Student: The target is a YbjN domain-containing protein from Aliiroseovarius.

Target sequence: MKSFLFSGALALSMMGGHAATAQQVKASEPASVLAYFEDLGAPAKLVEDSVGDPSVEVQYYGTSMVVFFYGCRNNTNCNSLQFFAAYTAESEITLEGLNDWNAAQRYGRAYRAEDGRKMLEYDIYTGQDGVSMADFDEVFDIWTEVVESFEDALS

Starting binder: DREAVLAAIFDPARTAEEQLDLLEEARRRGEVPGFSYVLKLIMRDAGISPDDPRVQELRELNRALRRQ

Co-folded model of the target and the binder:
Amino acid sequence: MKSFLFSGALALSMMGGHAATAQQVKASEPASVLAYFEDLGAPAKLVEDSVGDPSVEVQYYGTSMVVFFYGCRNNTNCNSLQFFAAYTAESEITLEGLNDWNAAQRYGRAYRAEDGRKMLEYDIYTGQDGVSMADFDEVFDIWTEVVESFEDALS
Amino acid sequence: DREAVLAAIFDPARTAEEQLDLLEEARRRGEVPGFSYVLKLIMRDAGISPDDPRVQELRELNRALRRQ
């Protein structure tokens, strides 16, 4: 009686081949966005926003962030992502200060909401084909730089 | 392994100078997503000023490697 195929090698090749090379990050597949942050070791959850569209909440080494999904049809098949941060109304930055910051930044945008909060947004289009993991690393790096720059402007 | 790189940078036995050097090395290899968050955490924990020349050098390096 022969043994078997029991060797665990089968399971290892399935896991290794599936996760690393086929993955694009795309708004049409919210799980791909979740998986990006999980691959970094960052706790993340896929949730719904106030209008039922997907959203990803992330804890990145002690920093909280949210990624919203846009360009959705029936709350699915979205084509765009938005990194988002909101800041309290207590900052004294003027509309002119916001304009100056926006003019000096190549990425991201900031504005004052009707209730006086300051909003920081960075939208990217992933389309149906998505973006590679390496390109999304640079997208995320840009977002972290935009946040740091804006927080400096608010202080 | 990107998770392993970040864990190495944040090993509690490291000095801030060692963390900054590891961060530079990892950025040159394309292995540290969210560079500015990592730098800010190191600066906060060590009390390093944004005006510190090493910090300015690292920010310029990050932008140069991105080639925006």

Tutor: All structures and binding effects discussed here are computed predictions, not measurements.

Student: The first trial changes binder Leu6 to Trp. What happens?

Tutor: Leu6, in helix 1, rests against target Tyr60 and Tyr61. The change is expected to hurt. No reliable binding arrangement emerges, perhaps because the indole is too bulky here. The starting design remains the reference, the best so far, on which each trial builds.

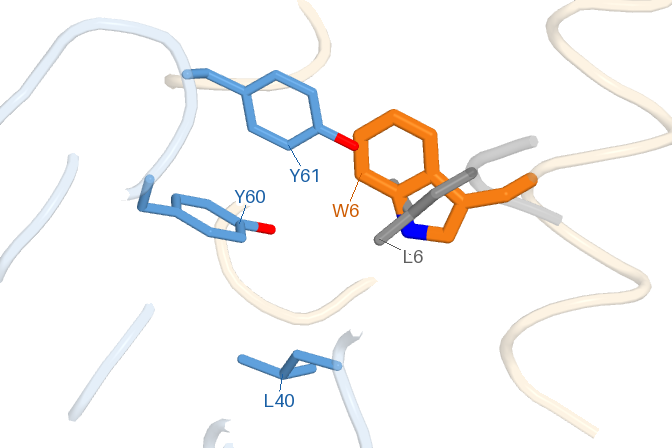
Binder Leu6 to Trp beside target Leu40, Tyr60 and Tyr61, with the old side chain gray, the new one orange and target residues blue. Only one of the repeated predictions is pictured each time, with dashes for its possible hydrogen bonds; the text follows the consensus of the predictions, so the two can differ.

Student: What about Glu3 to Arg with Asp45 to Glu?

Tutor: Glu3, in helix 1, touches target Leu40 and Gly41; Asp45, in helix 3, has no lasting contact. The pair is expected to help, and both enter the reference. Arg3 keeps those contacts and hydrogen-bonds to the backbone of target Glu38, while Glu45 stays unengaged. Positive charge plausibly suits this acidic patch, though neither change is tested alone.

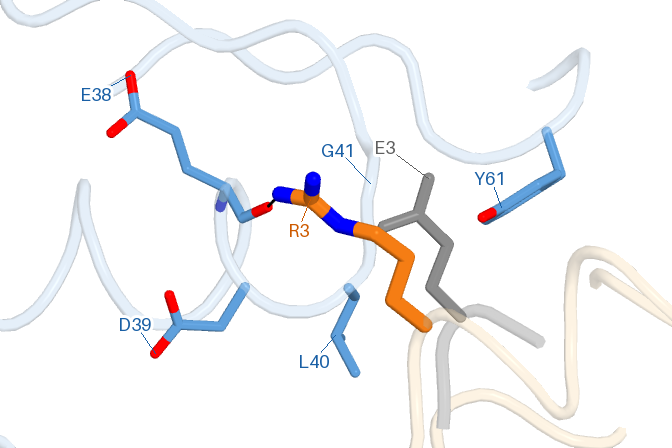
Binder Glu3 to Arg near target Glu38, Asp39, Leu40 and Gly41.

Student: And Gly34 to Leu, Ser36 to Ile and Tyr37 to Pro?

Tutor: Loop residue Gly34 grazes target Tyr60, Phe140, Asp141 and Thr144. In helix 3, Ser36 hydrogen-bonds to target Thr144 and Glu148, while Tyr37 nestles among target Tyr60, Thr63, Phe140, Thr144 and Val147 and hydrogen-bonds to Trp143. This trial is expected to hurt badly. The binder cannot be placed reliably; lost hydrogen bonds, crowding and a proline-distorted helix could all contribute.

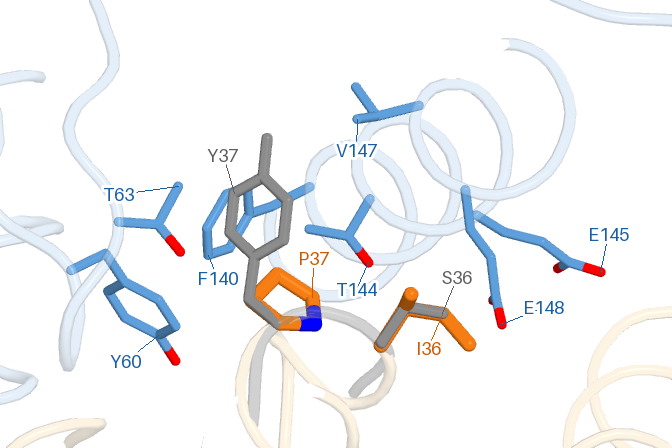
Binder Tyr37 to Pro and Ser36 to Ile, overlaid on the earlier pose, near target Tyr60, Thr144 and Glu148.

Student: How do Leu6 to Met and Gly34 to Lys fare?

Tutor: In this reference, Leu6 touches target Leu40 and Tyr61, and Gly34 skims the surface around target Phe140. Together the changes are expected to hurt greatly, leaving no dependable pose. Lysine may not fit where glycine sits so close, but methionine could share the blame.

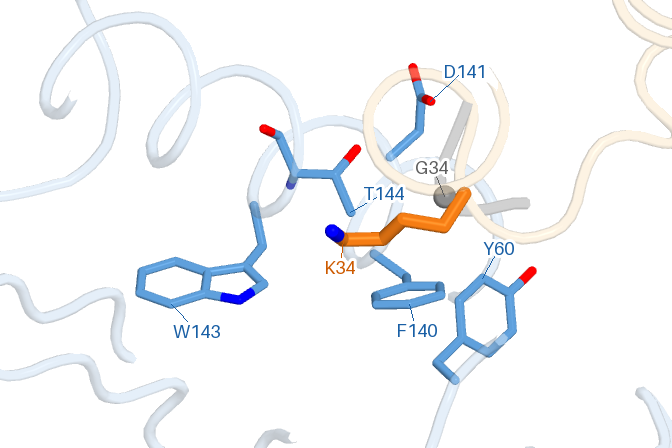
Binder Gly34 to Lys, overlaid on the earlier pose, near target Tyr60, Phe140 and Asp141.

Student: What does Leu41 to Phe do?

Tutor: Leu41, in helix 3, leans on target Tyr61. This change is expected to help greatly and joins the reference. Phe41 reaches both Tyr61 and Gly62 of the target, probably covering that loop more fully. Nearby, binder Val38 gains target Tyr60, and binder Tyr37 trades target Phe140 for Met65.

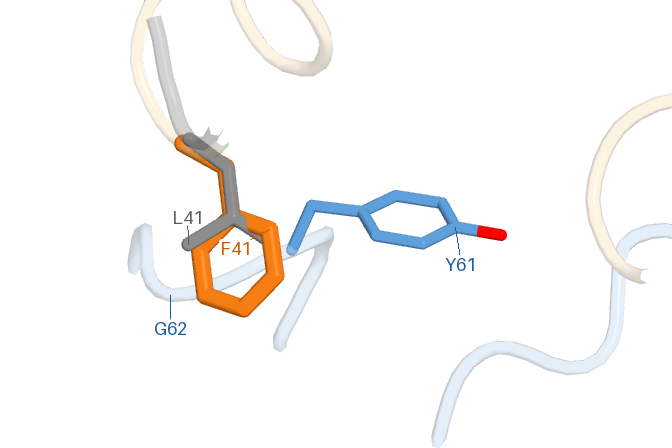
Binder Leu41 to Phe beside target Tyr61 and Gly62.

Student: Suppose we change Tyr37 to Gln, Leu39 to Ile and Lys40 to Glu?

Tutor: All lie in helix 3. Tyr37 fills its niche, Leu39 brushes target Glu148, and Lys40 forms a salt bridge with target Glu151. The set is expected to hurt severely. The binder shifts, and positions 39 and 40 disengage. Gln37 keeps target Tyr60, Thr63 and Met65 but loses Trp143, Thr144 and Val147. Ring loss and charge repulsion are both plausible causes.

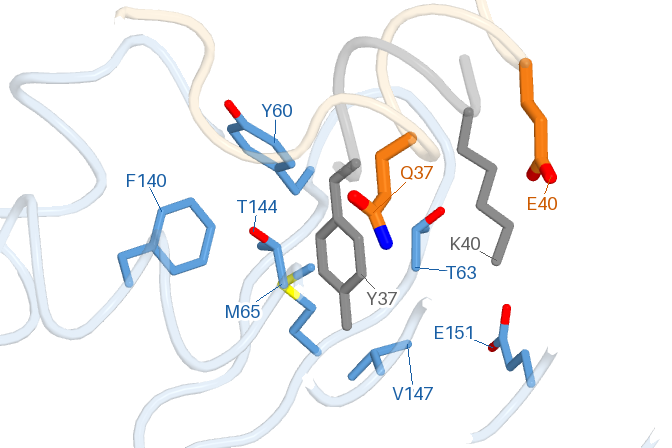
Binder Tyr37 to Gln and Lys40 to Glu near target Tyr60, Thr63, Met65 and Glu151.

Student: What of Pro33 to Ile, Phe41 to Leu and Gln68 to Leu?

Tutor: Loop residue Pro33 sits against target Leu40 and Asp137, its backbone hydrogen-bonding to Tyr60. Phe41 covers the target's Tyr61 loop, and terminal Gln68 grazes target Arg106. These changes are expected to hurt a great deal, and no convincing complex emerges. Undoing the favorable Phe41 probably matters, and losing proline may loosen the binder's loop.

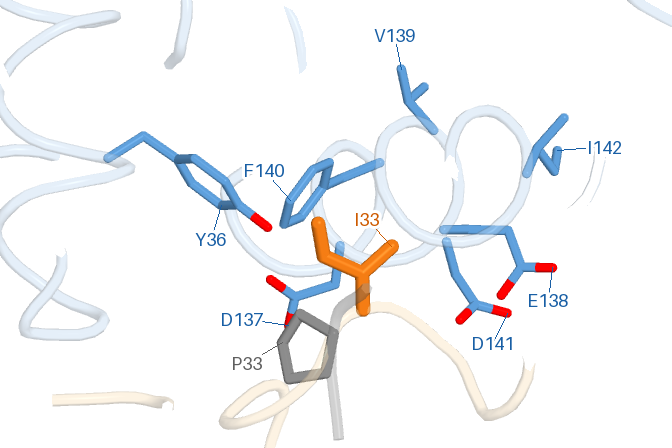
Binder Pro33 to Ile, overlaid on the earlier pose, near target Asp137, Phe140 and Asp141.

Student: And Phe41 to Pro, Arg59 to Pro and Arg66 to Ala?

Tutor: Phe41 meets target Tyr61 and Gly62. In helix 4, Arg59 pairs with target Glu148 and Asp152, and Arg66 with target Glu138, Asp141 and Glu145. The combination is expected to hurt heavily. Placement becomes uncertain, plausibly because prolines disrupt the helices while salt bridges disappear.

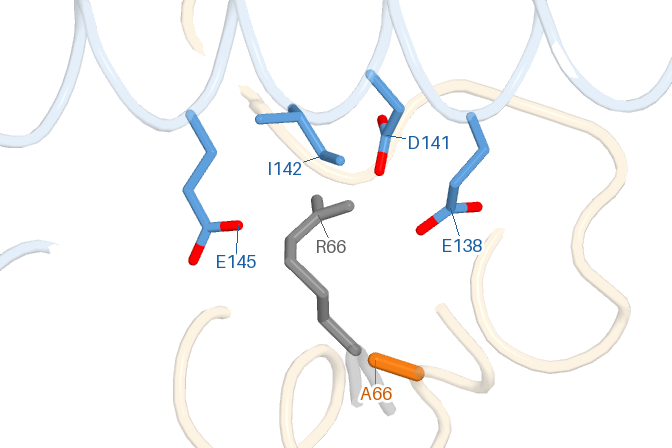
Binder Arg66 to Ala, overlaid on the earlier pose, near target Glu138, Asp141 and Glu145.

Student: What about Phe41 to Lys alone?

Tutor: Replacing the ring over target Tyr61 and Gly62 this way is expected to hurt sharply. Lys41 retains only Tyr61, and the binder moves. A charged, flexible chain seems to cover this loop poorly.

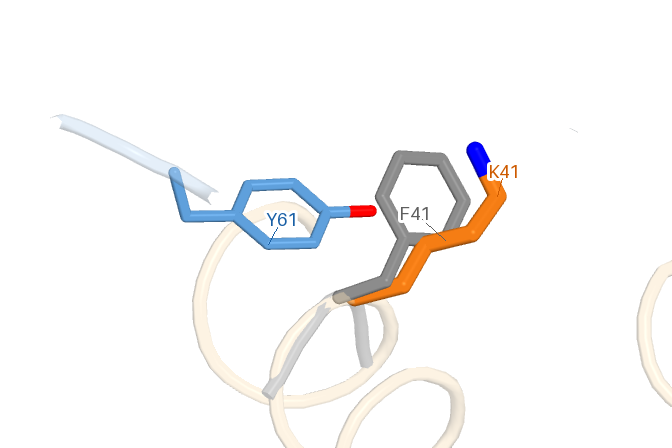
Binder Phe41 to Lys beside target Tyr61, with the old binder overlaid on the new pose.

Student: How about Arg3 to Glu with Tyr37 to Ala?

Tutor: Arg3 now hydrogen-bonds to the backbone of target Glu38 and Asp39, and Tyr37 spans from target Tyr60 to Val147. The pair is expected to hurt. Glu3 loses those bonds, and Ala37 touches only target Tyr60 and Thr144. An underfilled niche is one likely cost, though the reversal at position 3 may also count.

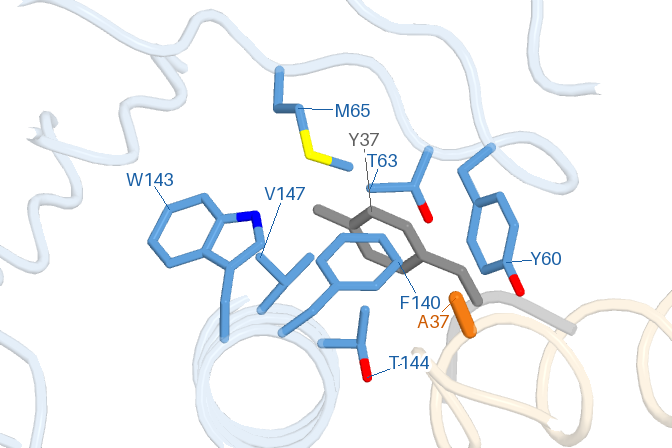
Binder Tyr37 to Ala among target Tyr60, Trp143, Thr144 and Val147.

Student: What follows from Arg2 to Trp and Ser36 to His?

Tutor: Arg2, in helix 1, forms salt bridges with target Asp39 and Asp137; Ser36 hydrogen-bonds to target Thr144 and Glu148. This trial is expected to hurt greatly. Trp2 lies against target Asp137 and Asp141, and His36 keeps serine's neighbors, but those bridges and hydrogen bonds vanish. Bulk apparently cannot replace them.

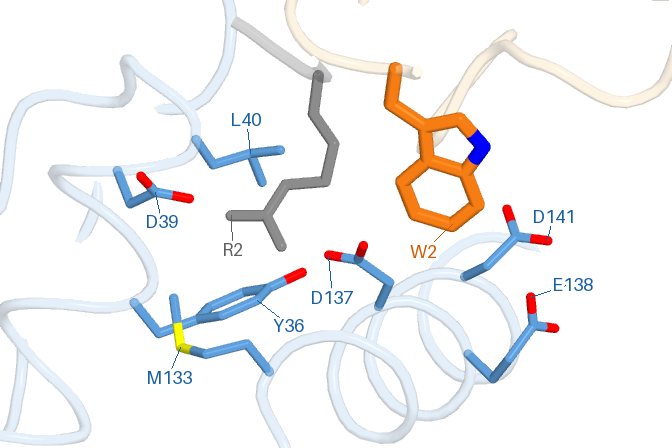
Binder Arg2 to Trp near target Asp39, Asp137 and Asp141.

Student: And Leu6 to Ile?

Tutor: Leu6 currently touches target Tyr61. The change is expected to make little difference, so the reference keeps leucine. Ile6 holds the same contact, suggesting that a similarly sized hydrophobic side chain suffices.

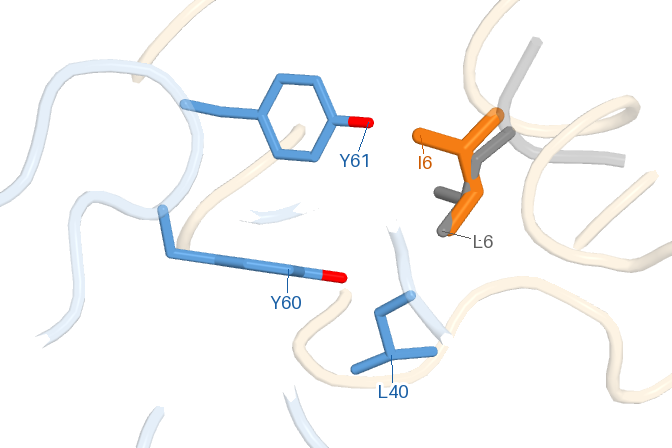
Binder Leu6 to Ile beside target Leu40, Tyr60 and Tyr61.

Student: What about Gly34 to Ala, Ser36 to Gly and Arg44 to Glu?

Tutor: Gly34 skims target Tyr60 and Phe140, Ser36 bonds to target Thr144 and Glu148, and Arg44, in helix 3, hydrogen-bonds to the backbone of target Gly62. The changes are expected to hurt badly. Ala34 makes firmer contact and a backbone hydrogen bond to target Asp141, but Gly36 and Glu44 largely disengage. Those losses may outweigh the gain.

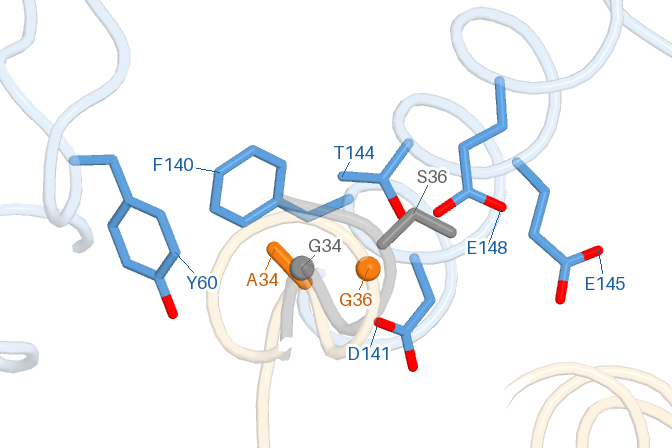
Binder Gly34 to Ala and Ser36 to Gly near target Tyr60, Phe140, Asp141 and Thr144.

Student: How do Lys40 to Glu and Arg67 to Lys turn out?

Tutor: Lys40 pairs with target Glu151, while Arg67, in helix 4, has no stable partner. Together they are expected to hurt severely. Glu40 loses the bridge and the binder repositions, although Lys67 gains a backbone hydrogen bond to target Glu145. Repulsion between Glu40 and the target's Glu151 is the likeliest explanation.

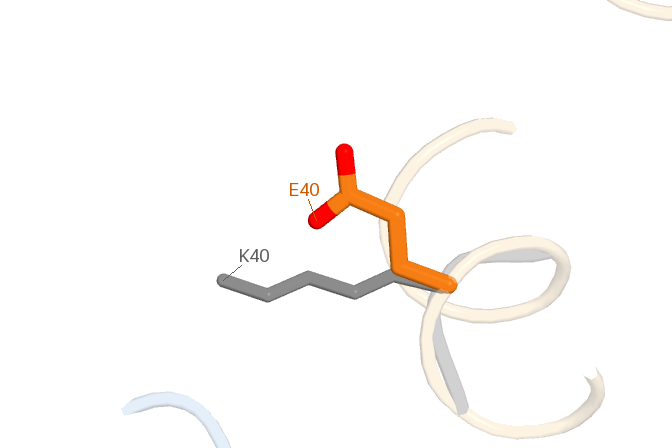
Binder Lys40 to Glu, with the old binder overlaid on the new pose and no target residue close enough to draw.

Student: Suppose we take Phe10 to Met, Gly34 to Met and Arg59 to Asn?

Tutor: Phe10, in helix 1, meets target Tyr61, Gly34 lies close to target Tyr60, and Arg59 bridges to target Glu148 and Asp152. This set is expected to hurt a great deal. In a shifted pose, Met10 keeps its partner, Met34 reaches target Tyr60, Thr144 and Val147, and Asn59 detaches. Added bulk may displace the binder as it loses charge attraction.

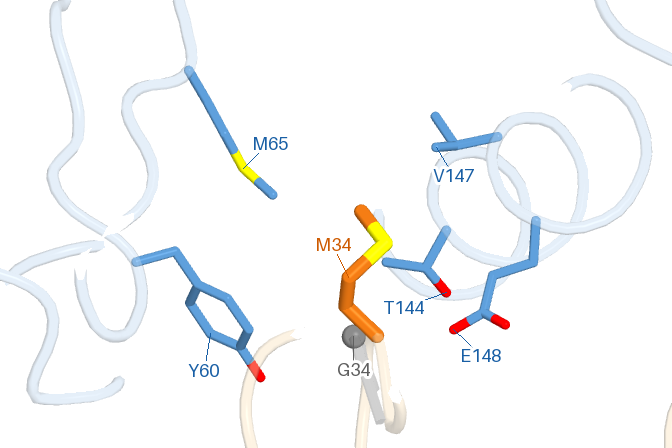
Binder Gly34 to Met near target Tyr60, Thr144 and Val147, with the old binder overlaid on the new pose.

Student: And Phe10 to Met with Leu22 to Ala?

Tutor: Phe10 rests on target Tyr61; Leu22, in helix 2, makes no lasting target contact. The pair is expected to hurt heavily. The binder shifts, with neither new residue engaging the target. Leu22 might support the binder's own fold, but the contacts cannot establish that.

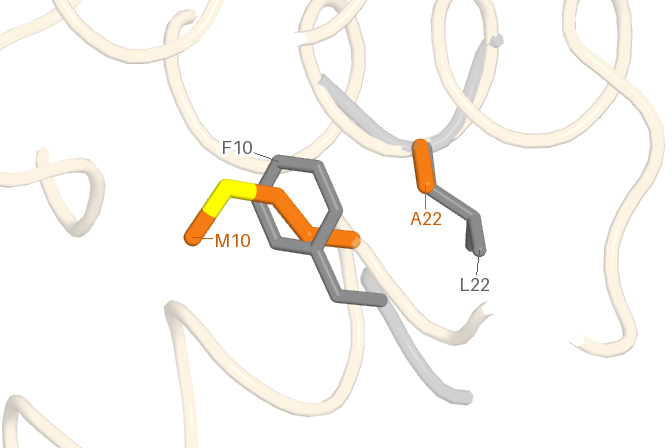
Binder Phe10 to Met and Leu22 to Ala, with the old binder overlaid on the new pose and no target residue close enough to draw.

Student: What about Phe10 to Tyr with Arg63 to Gly?

Tutor: Phe10 contacts target Tyr61, and Arg63, in helix 4, only brushes target Glu145 and Glu148. These changes are expected to hurt greatly. Tyr10 keeps its partner, Gly63 has none, and binder Arg27 and Arg66 lose bridges to target Asp141. The changed residues' own contacts explain little; glycine may destabilize the helix.

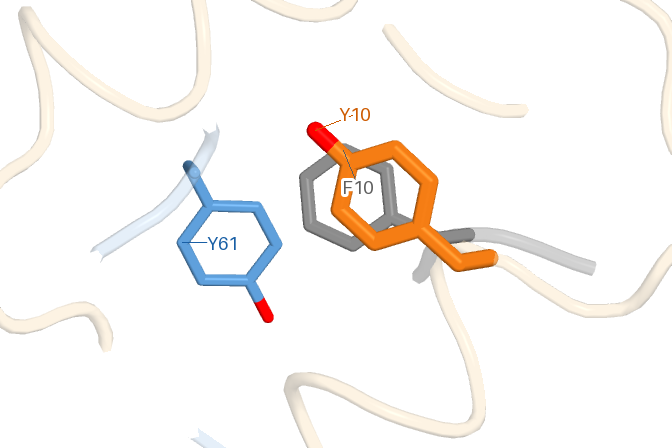
Binder Phe10 to Tyr beside target Tyr61.

Student: How do Lys40 to Arg, Phe41 to Gln and Met43 to Arg fare?

Tutor: Lys40 pairs with target Glu151, Phe41 covers target Tyr61 and Gly62, and Met43, also in helix 3, has no steady partner. The combination is expected to help and becomes the reference. Arg40 keeps the bridge and adds a hydrogen bond to target Thr63, Gln41 preserves the loop contacts, and Arg43 stays unengaged. Binder Arg44 also gains a bridge to target Glu151. Arginine's broader hydrogen-bonding reach may contribute, but no change can be credited separately.

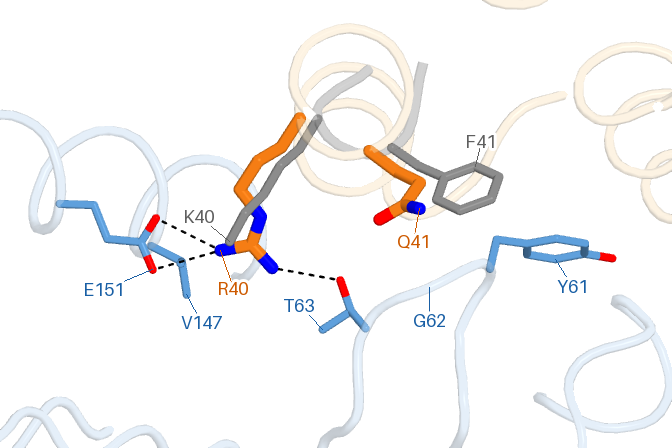
Binder Lys40 to Arg and Phe41 to Gln near target Tyr61, Gly62, Thr63 and Glu151.

Student: Which design is best overall?

Tutor: This latest reference. Relative to the start, it carries Glu3 to Arg, Lys40 to Arg, Leu41 to Gln, Met43 to Arg and Asp45 to Glu. Together they are expected to help greatly, and the interface is confidently predicted.

Final binder: DRRAVLAAIFDPARTAEEQLDLLEEARRRGEVPGFSYVLRQIRREAGISPDDPRVQELRELNRALRRQ

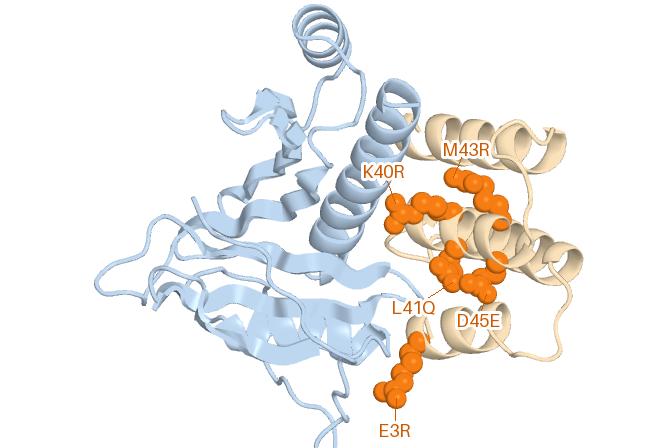
The final complex, with the target pale blue, the binder pale orange and side chains differing from the start as orange spheres.

Student: So what does this target want from a binder?

Tutor: The predictions favor a snug center bordered by positive charge. Binder Tyr37 fills the niche around target Tyr60 and Trp143, supported by Pro33, tiny Gly34 and hydrogen-bonding Ser36. Around target Tyr61, they favor binder Phe10, Leu or Ile at position 6, and an uncharged residue at 41 that also reaches target Gly62: Phe, or Gln alongside Arg40 and Arg43. Binder arginines at 2, 3, 40, 44, 59 and 66 complement the acidic surroundings.

They disfavor Trp at 6 and Lys at 41. Less certainly, since the evidence comes from combined changes, they argue against acids at 40 and 44, bulk at 34 and 36, removing the ring at 37, and proline or glycine within the binder's helices.